# Nanobody variants against a putative pterin-4-alpha-carbinolamine dehydratase

The target is a putative bacterial pterin-4-alpha-carbinolamine dehydratase.

Target sequence: MPAISKLPDADVTRELATLDGWIREGDKITREYKFADFVTAFSFMAGAALAAEKMDHHPEWFNVYNKVRVHLTTHDAGGISAFDFQLARTMDTQARRLLG

Starting nanobody, numbered sequentially along the chain: EVQLVESGGGVVQPGGSLRLSCAASGFAVEDDIMYWYRQAAGIERELIAAIYIGGIIGYVDSVKGRFTISRDNSENTMYLQMNSLRAEDTGLYYCARVGIGGFGKRRRSKGDMSWGQGTLVTVSS

Structure prediction before any mutation:
């Protein structure tokens, strides 16, 4: 089976430069979102989960009260792929509607 | 089968403009992530512009304000309008696609990257 393509490091850097709040941590890209309260954070997670499922590409994430920390990586690629950036941009779009 | 065919490359003077086209077949351009890469002699291909599902666009700093990525879903074609060209823009320009399969009920693509053959852009006096 063909494997998902890992992005070269230079391309990861360039992709990150077009995003706000995302940083690289090893073979993952990471962002923490902070919402007004738990209901809003959970609403974000619910919407993001549906988008992730439609892509068949899911985050590693952690929620405490109004904070959601997200790590994106592509295990089949052994690192960061275009799928991670597509999901990151989708999550940012959804978060934007809730932040403000 | 997925095919990508670039066209529109050529020789242009500094300060000039070119419009590149990437004609796609085997998938709908709005359902996947599409990229423009360029490759100068002796250097690895570098990402310069991307258009994501939902129409989200990203550029690297060196082309922001000079290059514009777009797509025409009815023509199944992606474009790169390149203005204010500089000598350092010289290179082979590739379009590329990562199969996502849209946001929908279709089976997920394998995420394979597909490449065109490239179109040459030369910026010289």
């Amino acid at each position: 089976m063909p494997a998902i393509s890992k992005l070269p490091d230079a391309d990861v850097t360039r992709e990150l430069a077009t995003l706000d709040g995302w940083i690289r941590e090893g073979d993952k890209i990471t962002r923490e979102y902070k919402f007004a309260d738990f209901v809003t954070a959970f609403s974000f997670m619910a919407g993001a989960a549906l988008a992730a499922e439609k892509m068949d590409h899911h985050p590693e994430w952690f929620n405490v009260y109004n904070k959601v920390r997200v790590h994106l990586t592509t295990h089949d690629a052994g690192g960061i792929s275009a799928f991670d950036f597509q999901l990151a941009r989708t999550m940012d779009t959804q978060a934007r509607r809730l932040l403000g | 089968e997925v095919q990508l065919v670039e066209s529109g490359g050529g020789v242009v003077q500094p300060g000039g403009s070119l419009r590149l086209s990437c004609a796609a077949s085997g998938f709908a351009v709005e359902d996947d992530i599409m990229y423009w890469y360029r490759q100068a002699a002796g250097i690895e291909r570098e990402l310069i512009a991307a258009i994501y599902i939902g129409g989200i666009i990203g550029y690297v700093d060196s082309v922001k304000g000079r290059f514009t990525i777009s797509r025409d879903n009815s023509e199944n074609t992606m474009y790169l309008q390149m203005n204010s060209l500089r000598a350092e823009d010289t290179g082979l320009y590739y379009c590329a696609r990562v199969g996502i399969g849209g946001f929908g009920k279709r089976r997920r693509s394998k995420g394979d990257m597909s490449w065109g053959q490239g179109t040459l852009v030369t910026v010289s006096s």

All structures and binding effects here are computed rather than measured, and may be mistaken.

## The three CDR loops

Q: What happens when the binder has isoleucine in place of Val29 and leucine in place of Ile100?

A: The pair scores below the starting design, which stays the running best. Val29, in CDR1, has no consistent contact, while Ile100, in CDR3, rests against target Phe83. Leucine's different branching may fit that ring less well, but the variant cannot be placed reliably, and either mutation could be responsible.

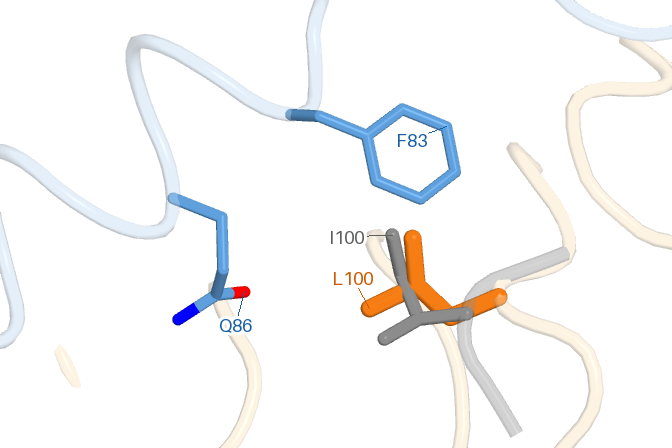
Leucine in place of Ile100 near target Phe83 and Gln86, with the old side chain gray, the new one orange and target residues blue. Throughout, dashed lines are the polar contacts of just the one model drawn; the text follows the consensus of the predictions, so the two can differ.

Q: How does tyrosine in place of Gly111, in CDR3, fare?

A: By the model, it is less likely to bind than the running best. Gly111 grazes target Ile4, Ser5 and Phe83, and with tyrosine the binding geometry becomes uncertain. There may be too little room for a ring.

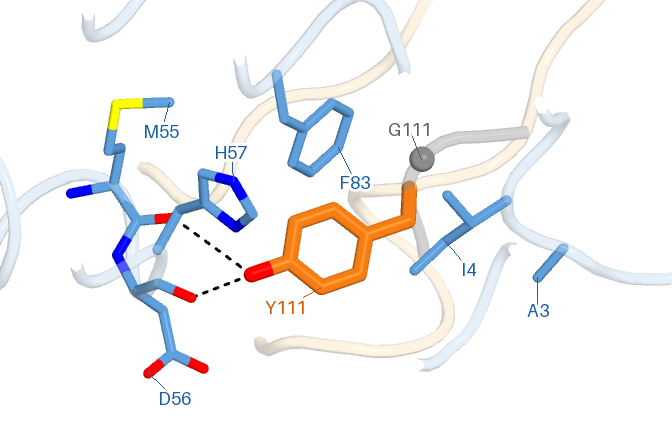
Tyrosine in place of Gly111, with target Ile4, Met55, Asp56 and Phe83.

Q: What about phenylalanine in place of Tyr35 in CDR1, with glutamate in place of Gly102 in CDR3?

A: This variant scores far below the running best. Tyr35 lightly touches target Glu15 and Ala82, and Gly102 makes no lasting contact. Losing a hydroxyl near Glu15 could matter, as could stiffening the loop and adding charge, but no dependable structure emerges to suggest which.

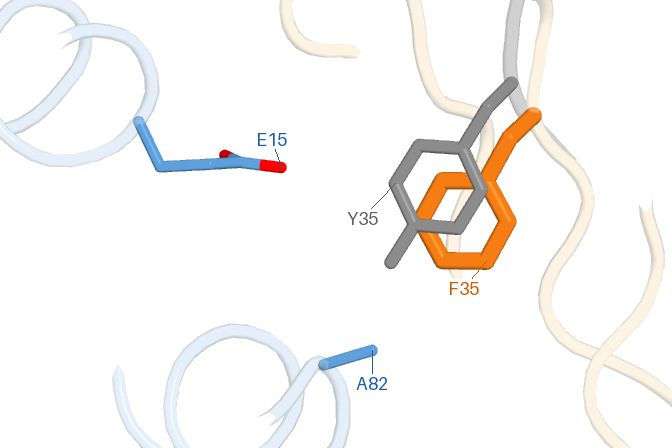
Phenylalanine in place of Tyr35, with target Glu15 and Ala82.

Q: What does leucine in place of Tyr52 do in CDR2?

A: By the score, it is far inferior to the running best. Tyr52 hydrogen-bonds to target Glu15 and lies against Phe85, Gln86 and Arg89. Leucine offers neither the hydroxyl nor the broad ring, which probably explains why the variant finds no settled position.

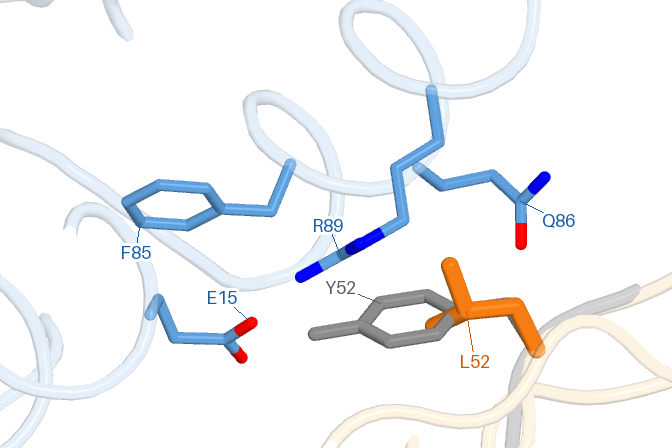
Leucine in place of Tyr52, overlaid on the earlier design's pose, with target Glu15, Phe85, Gln86 and Arg89.

Q: What comes of valine in place of Ile33 in CDR1 and tyrosine in place of Lys110 in CDR3?

A: The pair scores above the running best and replaces it. Lys110 only brushes target Ala3 and Ile4, whereas Tyr110 packs against target Phe83 and hydrogen-bonds to the backbone of Met55 and Asp56. The smaller Val33 keeps its contact with target Gln86 but loses Ala82. Binder Ile100 also gains contact with target Gln86, and binder Lys105 with target Asp56. The tyrosine's ring and hydroxyl plausibly help, though the trial does not separate the two mutations.

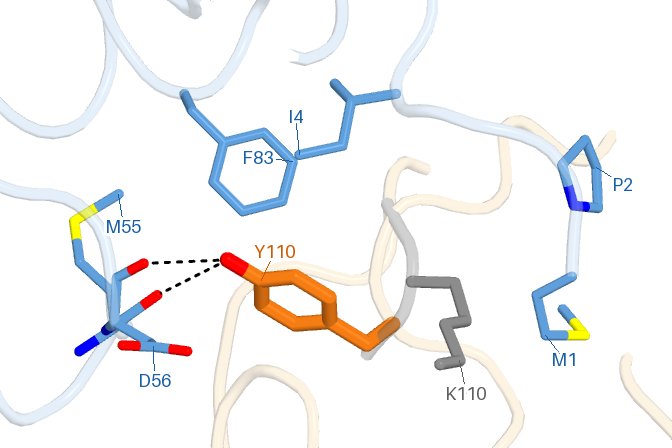
Tyrosine in place of Lys110, with target Ile4, Met55, Asp56 and Phe83.

Q: How does CDR3 respond to glycine in place of Val98 and proline in place of Gly111?

A: The model makes this design far less likely to bind than the running best. Val98 sits against target Ala82 and Phe83, and Gly111 skims Ile4, Ser5 and Phe83. The variant has no trustworthy placement, perhaps because glycine removes nonpolar packing, proline constrains the backbone, or both.

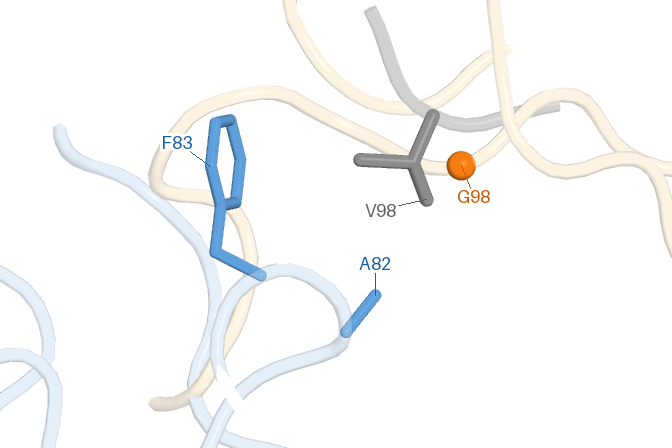
Glycine in place of Val98, overlaid on the earlier design's pose, with target Ala82 and Phe83.

## The target's helices and nearby loops

Q: What follows from valine in place of Ile53 and leucine in place of Tyr59, both in CDR2?

A: The design scores far above the running best, and both mutations carry forward. Val53 keeps the packing and backbone hydrogen bond with target Gln86, and Leu59, like the tyrosine, hardly reaches target Thr18.

Farther away, the backbones of binder Gly111 and Met113 gain hydrogen bonds to target Ser5. Binder Val60 loses its packing with target Arg14, and binder Tyr110 its bond to target Met55. The smaller side chains may let the nanobody settle differently, but their own contacts do not explain the gain.

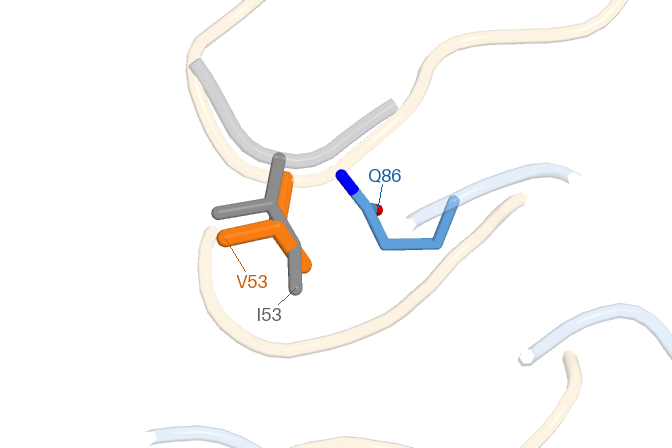
Valine in place of Ile53, with target Gln86.

Q: What about glutamine in place of Tyr35 in CDR1 and arginine in place of Tyr110 in CDR3?

A: The result is far inferior to the running best by the score. Tyr35 has glancing contacts with target Leu7, Glu15 and Ala82, while Tyr110 leans on Phe83. Both rings give way to flexible polar chains, and the predicted complex becomes unreliable. Either mutation could account for this.

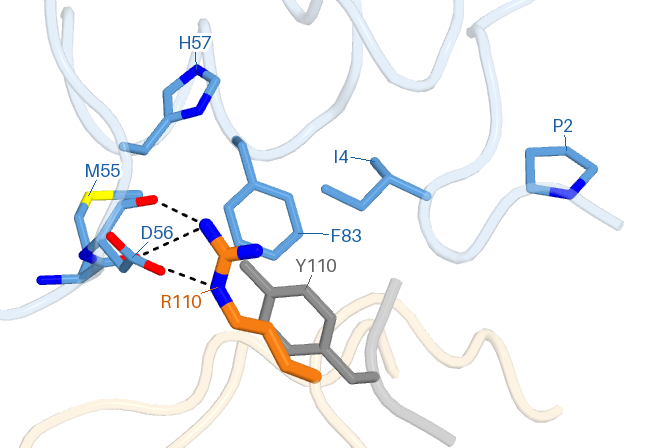
Arginine in place of Tyr110, with target Met55, Asp56 and Phe83.

Q: What happens with aspartate in place of both Phe103 and Tyr110 in CDR3?

A: The variant scores about level with the running best and is not kept. Binder position 103 just reaches target Lys54 with either side chain. Asp110 gives up the packing against target Phe83, while binder Val60 regains target Arg14. The ring at 110 therefore seems dispensable, at least in this combination.

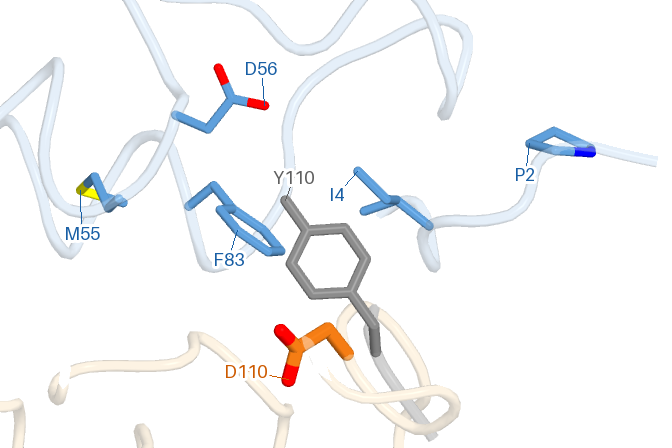
Aspartate in place of Tyr110, with target Met55, Asp56 and Phe83.

Q: How does lysine in place of Gly111, in CDR3, compare?

A: It scores far below the running best. Gly111 forms a backbone-to-backbone hydrogen bond with target Ser5, whereas Lys111 merely grazes Ala3 and Ile4. Binder Met113 also loses its bond to Ser5, and Tyr110 leaves target Phe83. Binder Leu47 and Val60 gain packing with target Asp11 and Arg14, respectively, without making up the loss. A long side chain probably keeps this loop from lying close to the target.

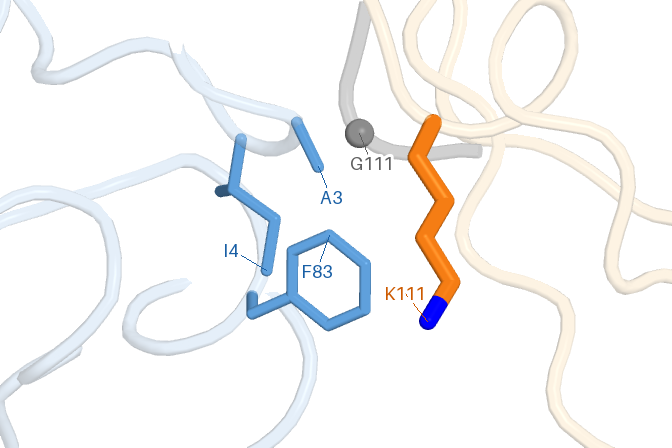
Lysine in place of Gly111, with target Ala3, Ile4 and Phe83.

## CDR2 and CDR3 side by side

Q: What is the effect of tryptophan in place of Ile57 in CDR2 and alanine in place of Met113 in CDR3?

A: Binding is less likely than for the running best, by the model. Position 57 stays in marginal contact with target Arg89 despite the larger ring. Ala113 lacks the backbone hydrogen bond to target Ser5, and binder Ile100 loses target Gln86. Methionine may help position the backbone, although the tryptophan could also contribute to the drop.

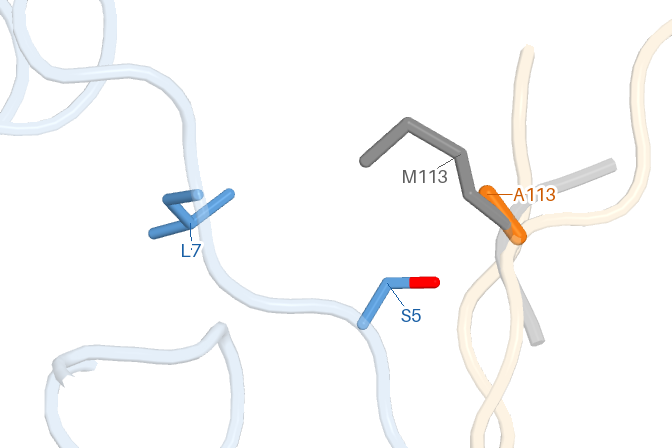
Alanine in place of Met113, with target Ser5 and Leu7.

Q: And isoleucine in place of Leu59 in CDR2, with leucine in place of Gly99 in CDR3?

A: This pair scores far below the running best. The two positions keep their faint contacts with target Thr18 and Phe83, respectively. Binder Tyr35 gains a hydrogen bond to target Glu15, and binder Val60 meets target Arg14. However, binder Ile100, Tyr110 and Gly111 lose their respective contacts with target Gln86, Phe83 and Ser5. Added bulk at 99 may reshape CDR3, but that mutation is not tested alone.

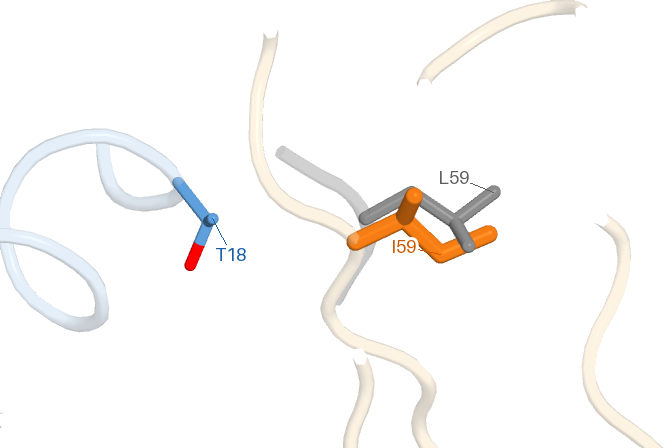
Isoleucine in place of Leu59, with target Thr18.

Q: How does the binder fare with asparagine in place of Tyr52 and phenylalanine in place of Gly111?

A: By the score it is far inferior to the running best. Tyr52 now hydrogen-bonds to target Glu15 and Arg89 besides packing along the helix, and Gly111 bonds to target Ser5. The variant's placement is uncertain. Asparagine is probably too short and phenylalanine too bulky, consistent with the single mutations at these sites.

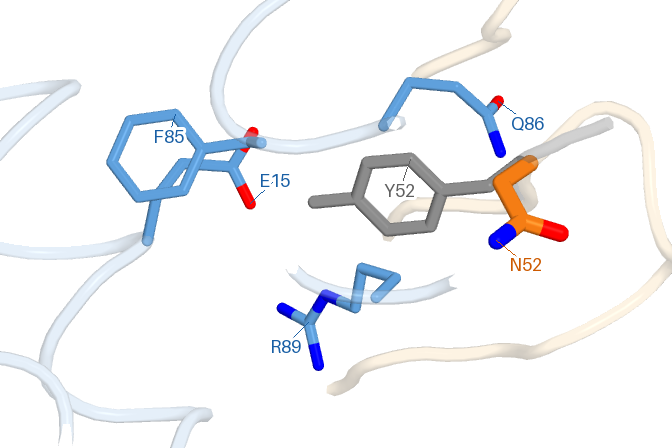
Asparagine in place of Tyr52, overlaid on the earlier design's pose, with target Glu15, Phe85, Gln86 and Arg89.

Q: What about histidine in place of Val53 in CDR2 and tyrosine in place of Gly111 in CDR3?

A: The model finds this variant far less likely to bind than the running best. The original residues make backbone hydrogen bonds to target Gln86 and Ser5, respectively, and no clear binding arrangement emerges after the swap. Tyr111 is already unfavorable alone in an earlier design, so histidine's share is unknown.

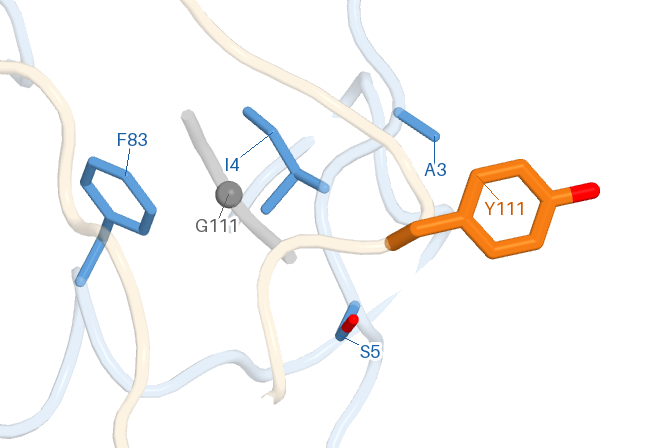
Tyrosine in place of Gly111, overlaid on the earlier design's pose, with target Ala3, Ile4, Ser5 and Phe83.

## The two ends of CDR3

Q: What does glutamate in place of the binder's Val98 do?

A: It scores far below the running best. Val98 covers target Ala82 and Phe83, and the glutamate variant cannot be positioned with confidence. A longer, charged side chain would probably shed water on this nonpolar patch without finding a compensating partner.

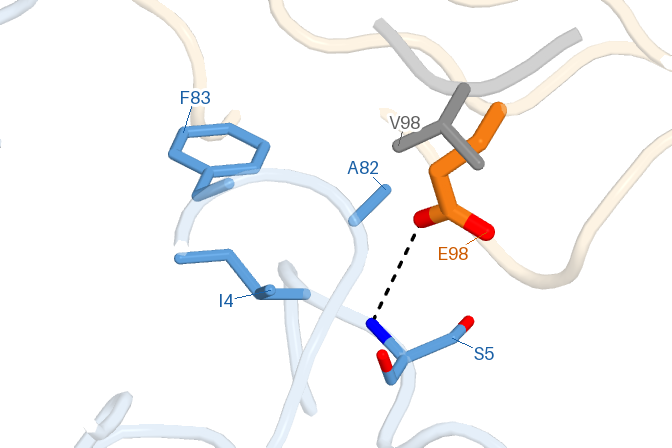
Glutamate in place of Val98, with target Ile4, Ser5, Ala82 and Phe83.

Q: What does glutamate in place of the binder's Asp112 do?

A: It is superior by the score and becomes the running best. Asp112 only skims target Ala3 and Ser5, while Glu112 packs against target Pro2. Binder Val33 meanwhile loses its packing with target Gln86. The charge is unchanged, so the benefit likely comes from the reach of one extra methylene group.

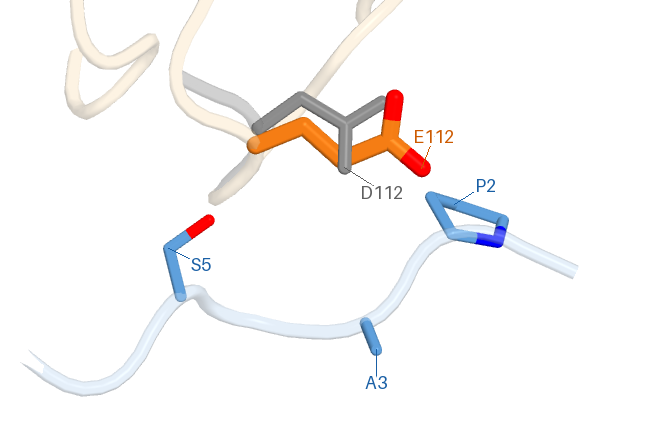
Glutamate in place of Asp112, with target Pro2, Ala3 and Ser5.

## The whole interface

The best design overall scores far above the start and carries the new residues Val33, Val53, Leu59, Tyr110 and Glu112.

Final sequence: EVQLVESGGGVVQPGGSLRLSCAASGFAVEDDVMYWYRQAAGIERELIAAIYVGGIIGLVDSVKGRFTISRDNSENTMYLQMNSLRAEDTGLYYCARVGIGGFGKRRRSYGEMSWGQGTLVTVSS

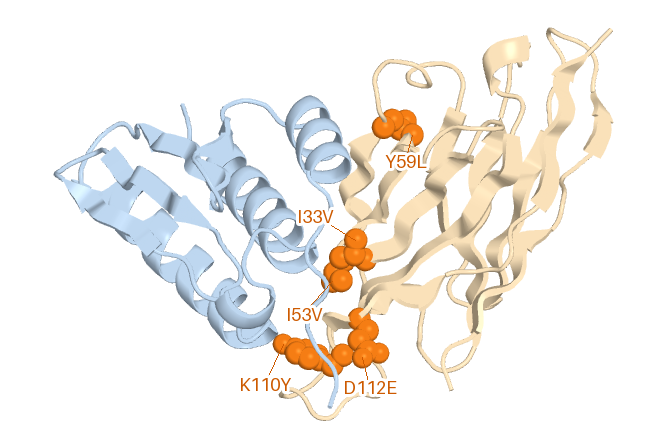
The final complex, with the target pale blue, the binder pale orange and side chains that differ from the start as orange spheres.

Against the target's helices, the predictions favor tyrosine at binder position 52, with its ring against target Phe85, Gln86 and Arg89 and hydrogen bonds to Glu15 and Arg89. Aliphatic side chains at binder positions 53, 56, 98 and 100 cover target Ala82, Phe83, Gln86 and Arg89. Framework residues Tyr37, Glu46, Leu47 and Val60, never varied here, engage target Asp11, Arg14 and Glu15 through packing, a hydrogen bond and a salt bridge.

Along the target's N-terminal loop, they favor a close backbone fit: binder Gly111 and Met113 bonded to target Ser5, with binder Glu112 reaching target Pro2. Binder Tyr110 meets target Phe83 but appears less essential.

The clearest things to avoid in the binder are bulk at 111, losing Tyr52 and a negative charge at 98. Replacing Tyr35, Gly99, Ile100 or Met113 also looks risky, though that evidence comes only from paired mutations.